# Designing a minibinder against a Sphingomonas DUF6894 protein

How does a small helical protein grip a surface that is both greasy and acidic? On this DUF6894 domain-containing protein from Sphingomonas, hydrophobic side chains from strands and a helix lie among aspartates and glutamates. A binder has to cover the nonpolar patch without stranding those charges away from water.

All structures and binding effects described here are computed, not measured.

The target: MQRYFFNVHDQNGSLIDPEGTVCADLDAARRTAIHSVRSILAEDLVQGCIDMNGMVDVLDAGGGLIESIAFAECVILIPEGRQRVSSRSSA

The starting 89-residue minibinder: SREERLAAIFRQIHESLVRKARSPEARRAFTAVYEEFLADLAAADDDDERRRAVRDAYDRFRDLARESGLASILPRFELFLGDWLGLRR

Predicted starting complex, target first:
């Protein structure tokens, strides 16, 4: 069990976590960050504009950066009508 | 302290909303919520009262942000307030 801090950086600027969250290990902290990003993006979707340019920094209790998780890493987007690269059979 | 940490979170909520607000009326409404929260927090005698103050202020900010087209800001702070809002058990 350790306390992890989650700072959010996006189009609104930087938000600093003064509270922190006790997690069993780094994998649990990463899951916490991913779930939170998904909540952020869900509200973006409700508002009709998803900004994938943000990130969450996971820090230890001493303020050391452990991992930076981009918003884009937390979801898979499957665009409708994605163009496929065609192969030429006569080449 | 606990009170200082909660005040710091709500200061960031307030600053984020005021920075993006498009009217003086919205900015005044956000500021009124923040000032009421600080008063409620200062008057709280136990964690049940603090949790009520947090929930009341967060819900008021969320409702006002939705009216102002700023609702996308609030989920960022659920990460900071998870235990206080009952989101991480």
């Amino acid at each position: 069990m350790q306390r992890y801090f989650f700072n959010v950086h996006d189009q609104n600027g930087s938000l600093i976590d003064p509270e922190g969250t006790v997690c069993a290990d780094l994998d649990a902290a990463r899951r916490t960050a991913i779930h939170s990003v998904r909540s952020i993006l869900a509200e973006d979707l409700v508002q009709g504009c998803i900004d994938m340019n943000g990130m969450v920094d996971v820090l230890d209790a001493g303020g050391g950066l452990i991992e930076s998780i981009a918003f884009a890493e937390c979801v898979i987007l499957i665009p409708e009508g994605r163009q496929r690269v065609s192969s030429r059979s006569s080449a | 302290s606990r009170e200082e940490r909660l005040a710091a979170i709500f200061r960031q909520i307030h600053e984020s909303l005021v920075r993006k607000a498009r009217s003086p009326e919205a900015r005044r409404a956000f500021t009124a919520v923040y000032e009421e929260f600080l008063a409620d927090l200062a008057a709280a005698d136990d964690d049940d009262e603090r949790r009520r103050a947090v929930r009341d202020a967060y819900d008021r900010f969320r409702d006002l942000a939705r009216e102002s087209g700023l609702a996308s800001i609030l989920p960022r702070f659920e990460l900071f307030l998870g235990d206080w809002l009952g989101l991480r058990r």

The binder meets the target with its first and fourth helices and its tail. Each variant is built on, and compared with, the best design so far, called the incumbent.

## 1. What do F77Y/F80L do to the hydrophobic contact?

Both binder phenylalanines sit on helix 4: F77 rests against the target's L15, and F80 against its V8, L15, I16 and D17. The pair of mutations is predicted to destabilize the complex severely, and no reliable binding pose emerges. Leucine may underfill the space left by F80, or the tyrosine hydroxyl may lack a partner. The starting design stays.

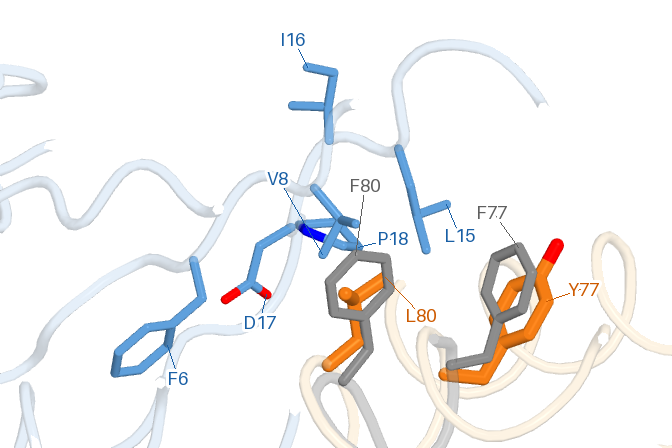
F80L and F77Y near target V8, L15, I16 and D17, with old side chains in gray, new ones in orange and target residues in blue. These views use one predicted model apiece and draw its polar contacts as dashes; a bond that most other predictions lack is treated as absent in the text.

## 2. How does R19M/R76P treat two arginines?

R19, on binder helix 1, only grazes the target's N12. R76, on helix 4, forms a salt bridge with target D10 and lies against L15 and I40. A large destabilization is predicted, with no dependable pose. R76P is the likelier cause, since proline removes the charge and interrupts the helix's backbone hydrogen bonding.

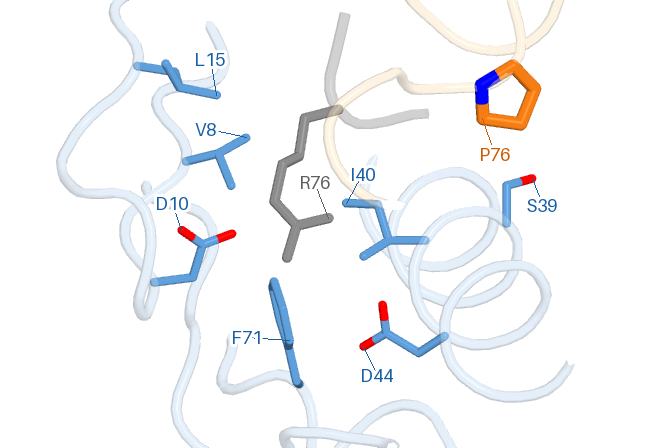
R76P, laid onto the earlier design's pose, near target D10, L15, I40 and D44.

## 3. What happens with R5M/F80L?

R5, on binder helix 1, touches the target's P18 and pairs with its E19, while F80 covers the patch around target V8 and L15. This variant is predicted to destabilize the complex greatly, and its placement is uncertain. F80L is shared with variant 1, which casts suspicion on it, but methionine also gives up a salt bridge.

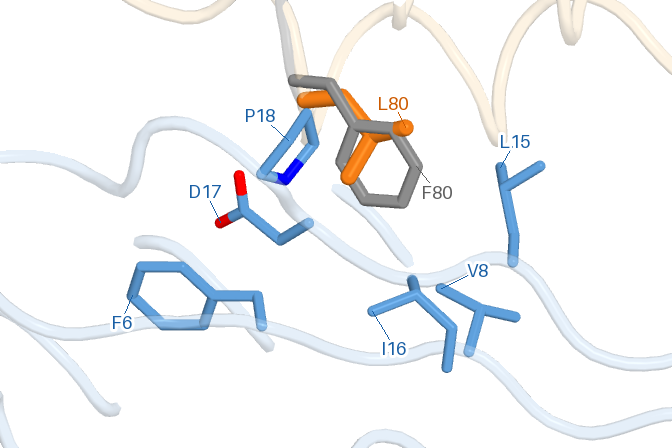
F80L among target V8, L15, I16 and D17.

## 4. Where does S72T/F80H/R88Q lead?

Besides F80, this changes binder S72, which brushes the target's E43, D44 and Q47 from helix 4, and tail residue R88, which hydrogen-bonds to target T21. The model predicts a much less stable complex and cannot place the binder with confidence. Histidine keeps a ring but is smaller and more polar, possibly a poor match for valine and leucine.

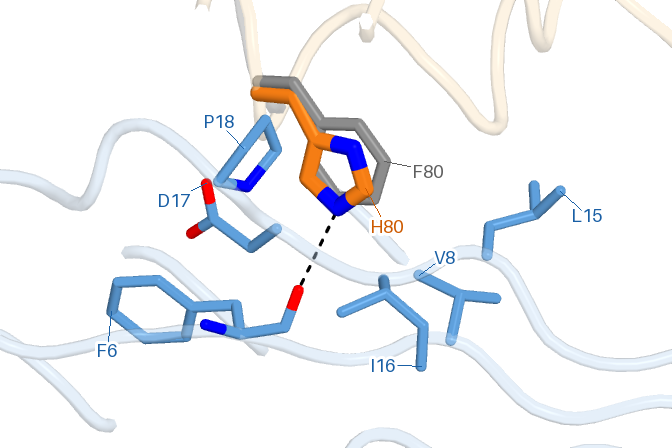
F80H beside target V8, L15, I16 and D17.

## 5. What is the effect of A8S/S72L/F77Y?

On binder helix 1, A8 touches the target's P18. S72 borders the target's acidic helix, and F77 meets its L15. Together the mutations are predicted to destabilize the complex sharply, leaving no trustworthy pose. Two nonpolar contacts gain hydroxyls while a leucine arrives beside carboxylates, and any of these could be a mismatch.

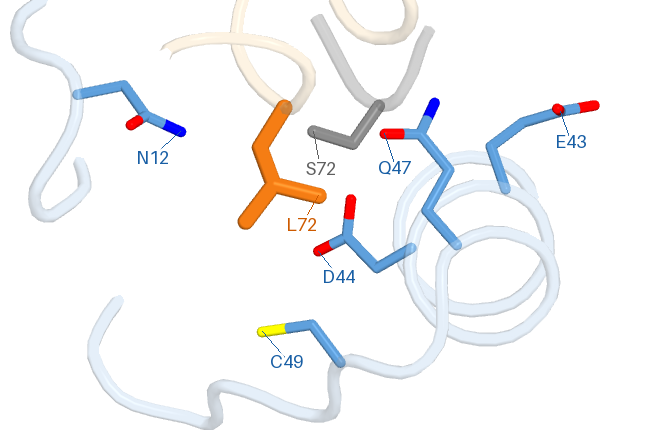
S72L near target E43, D44 and Q47.

## 6. How does the interface respond to Q12E/P75A?

Binder Q12, on helix 1, hydrogen-bonds to the backbone of target I16, and P75, on helix 4, sits against target I40 and E43. The variant is predicted to destabilize the complex, so the starting design remains the incumbent.

A75 keeps proline's contacts, but E12 has no lasting partner. Binder R66 and S72 gain bonds to target E43 and D44, while binder K20 loses its bond to target N12. Glutamate cannot donate a hydrogen bond as glutamine does, and it brings negative charge to an acidic surface, which may explain the loss.

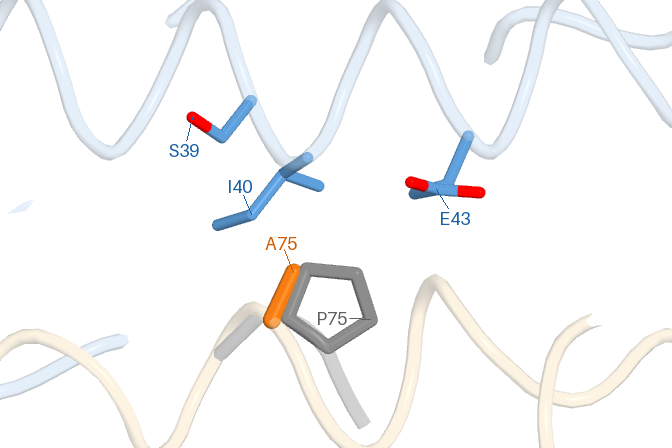
P75A beside target S39, I40 and E43.

## 7. What comes of Q12M/L79F?

Q12 supplies the binder's bond to the target's I16 backbone, and L79, on helix 4, nestles against target F6 and S36. The predicted result is strong destabilization, without a credible pose. Methionine cannot reproduce the amide's hydrogen bond, and phenylalanine may be too bulky for the leucine's space.

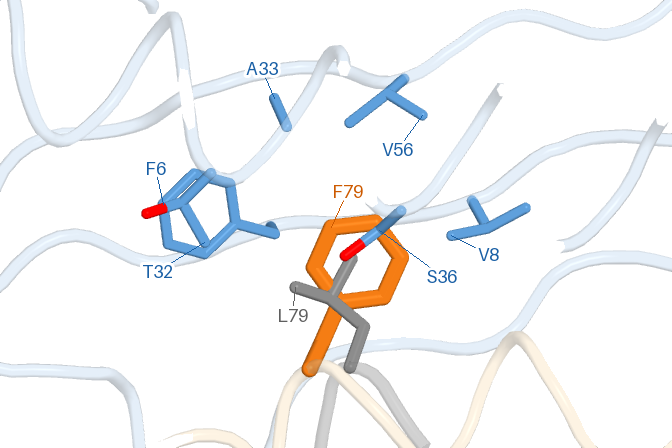
L79F near target F6, V8, T32 and S36.

## 8. Does H14R/R89Q make a difference?

Neither H14, on binder helix 1, nor R89, at the end of the tail, touches the target consistently. The pair is predicted to stabilize the complex, and this variant becomes the incumbent, carrying both mutations forward. The new residues make no lasting target contact either, so contacts do not explain the gain.

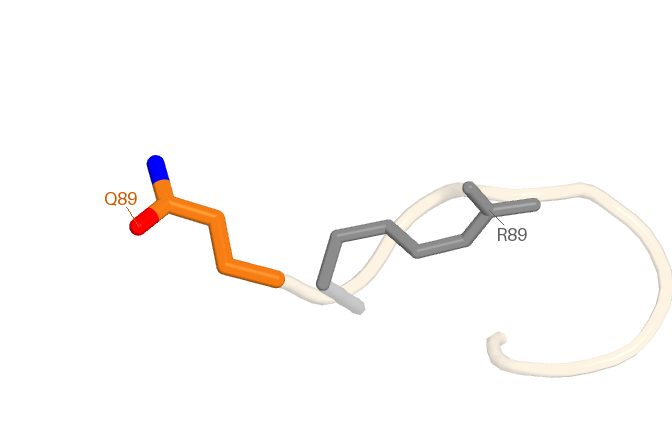
R89Q, with no target residue close enough to be drawn.

## 9. What follows from L79T/F80V?

These neighbors on binder helix 4 together cover the target's F6, V8, L15 and S36. Replacing them is predicted to destabilize the complex heavily, and the model settles on no clear pose. Threonine and valine are short and β-branched, so they probably reach less of the patch and suit the helix less well.

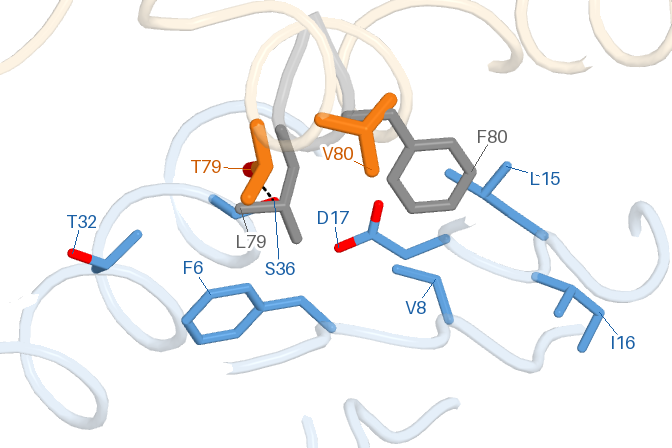
F80V and L79T facing target F6, V8, L15 and S36.

## 10. How does Q12Y/A71H fare?

In the incumbent, Q12 leans on target L15 as well as bonding to the I16 backbone. A71, on binder helix 4, just reaches target E43 and Q47. Predicted stability falls a long way, and no pose is convincing. Tyrosine probably cannot put a hydrogen-bonding group where glutamine does, though histidine could also crowd the edge of the site.

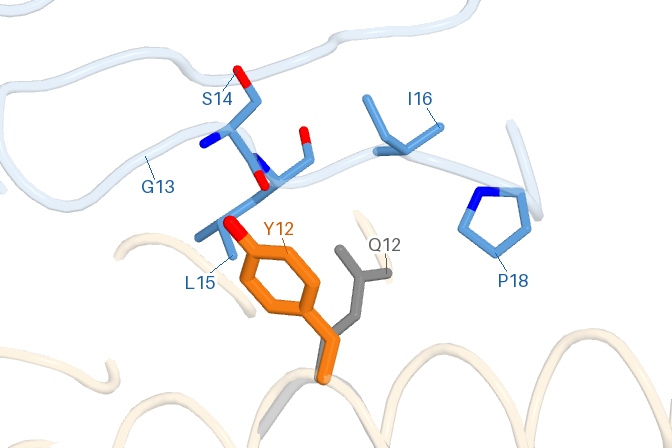
Q12Y, laid onto the earlier design's pose, near target S14, L15, I16 and P18.

## 11. What does S16R/R76F/F80N rearrange?

S16, on binder helix 1, makes glancing contact with target L15. R76 holds the salt bridge to target D10, and F80 covers the hydrophobic patch. The combination is predicted to destabilize the complex greatly.

The new contacts look reasonable: R16 takes over the bridge to D10, F76 lies against target F6, V8 and L15, and N80 hydrogen-bonds to target D17. However, position 80 no longer reaches the nonpolar residues, and binder L79 loses target S36. The replacements apparently do not make up for the original packing.

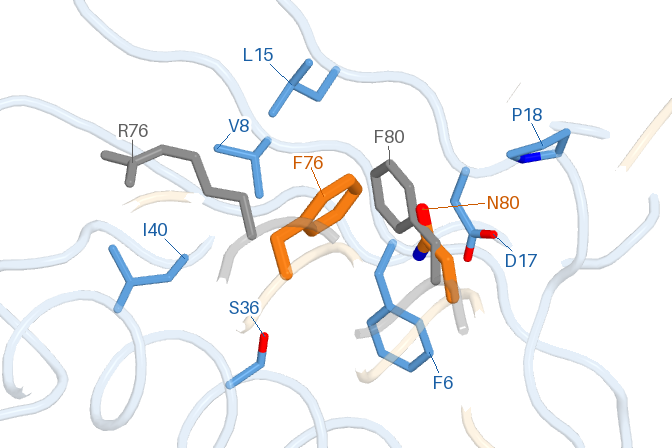
R76F and F80N near target F6, V8, L15 and D17.

## 12. What about Q12L/F77Y/L79T?

Binder Q12 and F77 both touch the target's L15, with Q12 also bonding to its I16 backbone, while L79 meets its F6 and S36. A far less stable complex is predicted, with no well-defined pose. Leucine lacks the amide, tyrosine adds polarity and threonine shortens a hydrophobic contact, so the blame cannot be assigned to one.

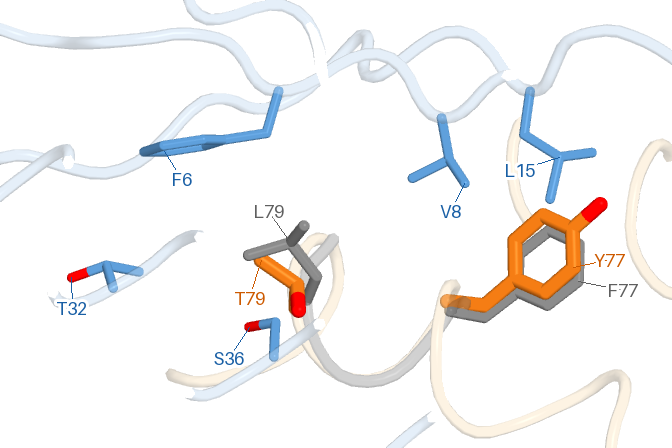
L79T and F77Y, laid onto the earlier design's pose, near target F6, L15 and S36.

## 13. How does R19K/F80P/R88F play out?

Binder R19 skims the target's N12, F80 sits on the patch around its V8 and L15, and R88 has no persistent partner in this incumbent. The mutations are predicted to destabilize the complex drastically, and the binder's position is unresolved. F80P is the natural suspect, because it removes the aromatic ring and may bend helix 4.

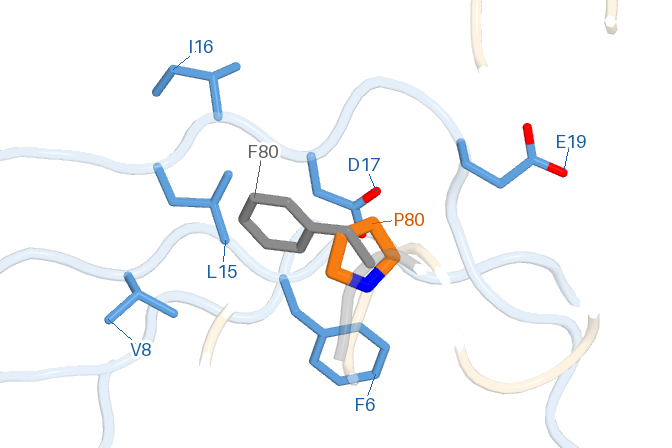
F80P near target V8, L15, I16 and D17.

## 14. What changes with R19K/P24E/P75R?

R19 lies at the fringe of target N12, P24 on binder helix 2 makes no regular target contact, and P75 rests on target I40 and E43. This variant is predicted to stabilize the complex greatly and takes over as incumbent with all three mutations.

R75 keeps proline's packing while adding a hydrogen bond to target S39 and a salt bridge to E43. K19 bonds to the target's N12 backbone, and E24 stays out of contact. Nearby, binder S72 and R76 engage target D44, and A71 settles against E43. Arginine plausibly suits position 75 because its long stem covers the isoleucine while its tip reaches the acid, although no variant tests it alone.

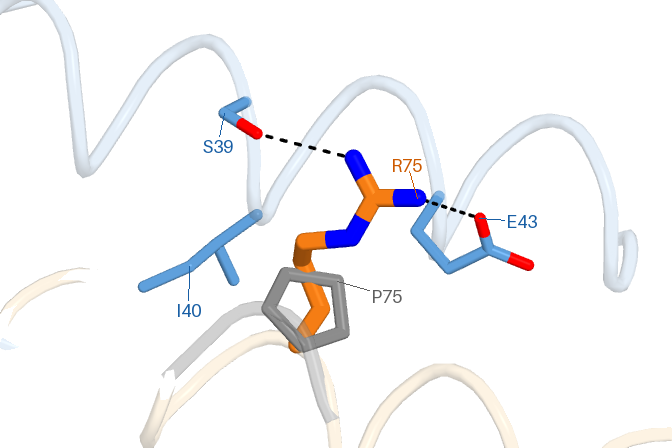
P75R beside target S39, I40 and E43.

## 15. What does A71G/F80P do to helix 4?

Binder A71 now rests on the target's E43, and F80 still spans its V8, L15, I16 and D17. The prediction is a steep destabilization. G71 hardly reaches the target, P80 keeps only L15, and binder R76 loses its own contact with L15. Binder R66 gains a salt bridge to target E43, but reduced packing and two helix-weakening residues probably outweigh it.

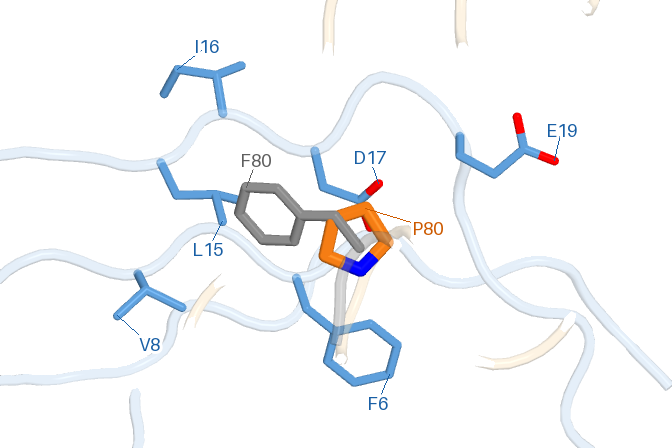
F80P with target F6, V8, L15, I16 and D17.

## 16. What is the result of E36D/F77A/F80P?

E36, on binder helix 2, has no stable target contact, whereas F77 and F80 both press on target L15. The variant is predicted to destabilize the complex, and the incumbent stays.

D36 remains out of contact, A77 scarcely reaches L15, and P80 touches target L15 and D17. Binder K19, K20 and R75 lose hydrogen bonds. Binder Q12 and I13 move onto L15, which may partly offset the missing rings and explain why the loss is smaller than in the other F80P variants.

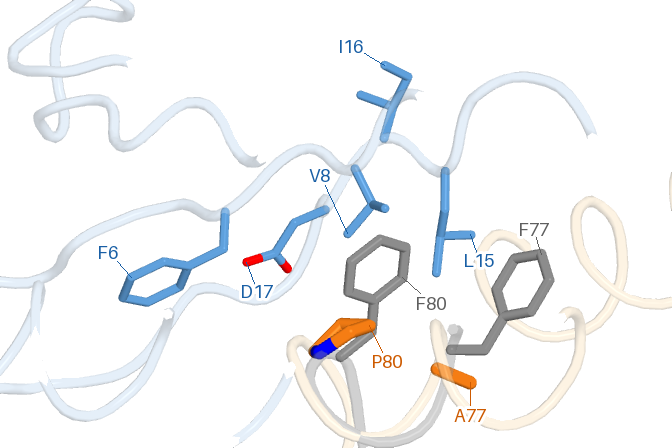
F80P and F77A near target V8, L15, I16 and D17.

## What does this target want from a binder?

The best design is variant 14, which carries H14R/R19K/P24E/P75R/R89Q. It has a confidently modelled interface and is predicted to form a much more stable complex than the starting design.

Its sequence: SREERLAAIFRQIRESLVKKARSEEARRAFTAVYEEFLADLAAADDDDERRRAVRDAYDRFRDLARESGLASILRRFELFLGDWLGLRQ

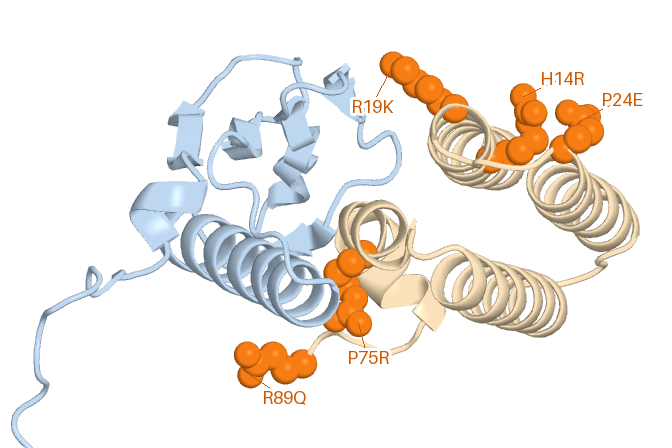
The final complex, with the target in pale blue, the binder in pale orange and side chains that differ from the start as orange spheres.

The predictions favor a hydrophobic center on binder helix 4: phenylalanines at 77 and 80 and leucine at 79, covering the target's F6, V8 and L15. Beside it they favor arginines at 75 and 76, whose stems lie on target I40 and whose tips pair with its D10, E43 and D44. Small residues at binder 71 and 72 fit along that acidic edge.

On helix 1, the favored design keeps glutamine at 12 for the target's I16 backbone, lysines at 19 and 20 for its N12, and R5 and I9 around its P18 and E19. Binder W84 and R88 add hydrogen bonds to target E19 and T21.

The predictions argue against shrinking the hydrophobic center or making it polar, enlarging L79, replacing the Q12 amide, and putting proline at 76 or 80. Because every variant combines mutations, these are patterns across designs rather than isolated effects.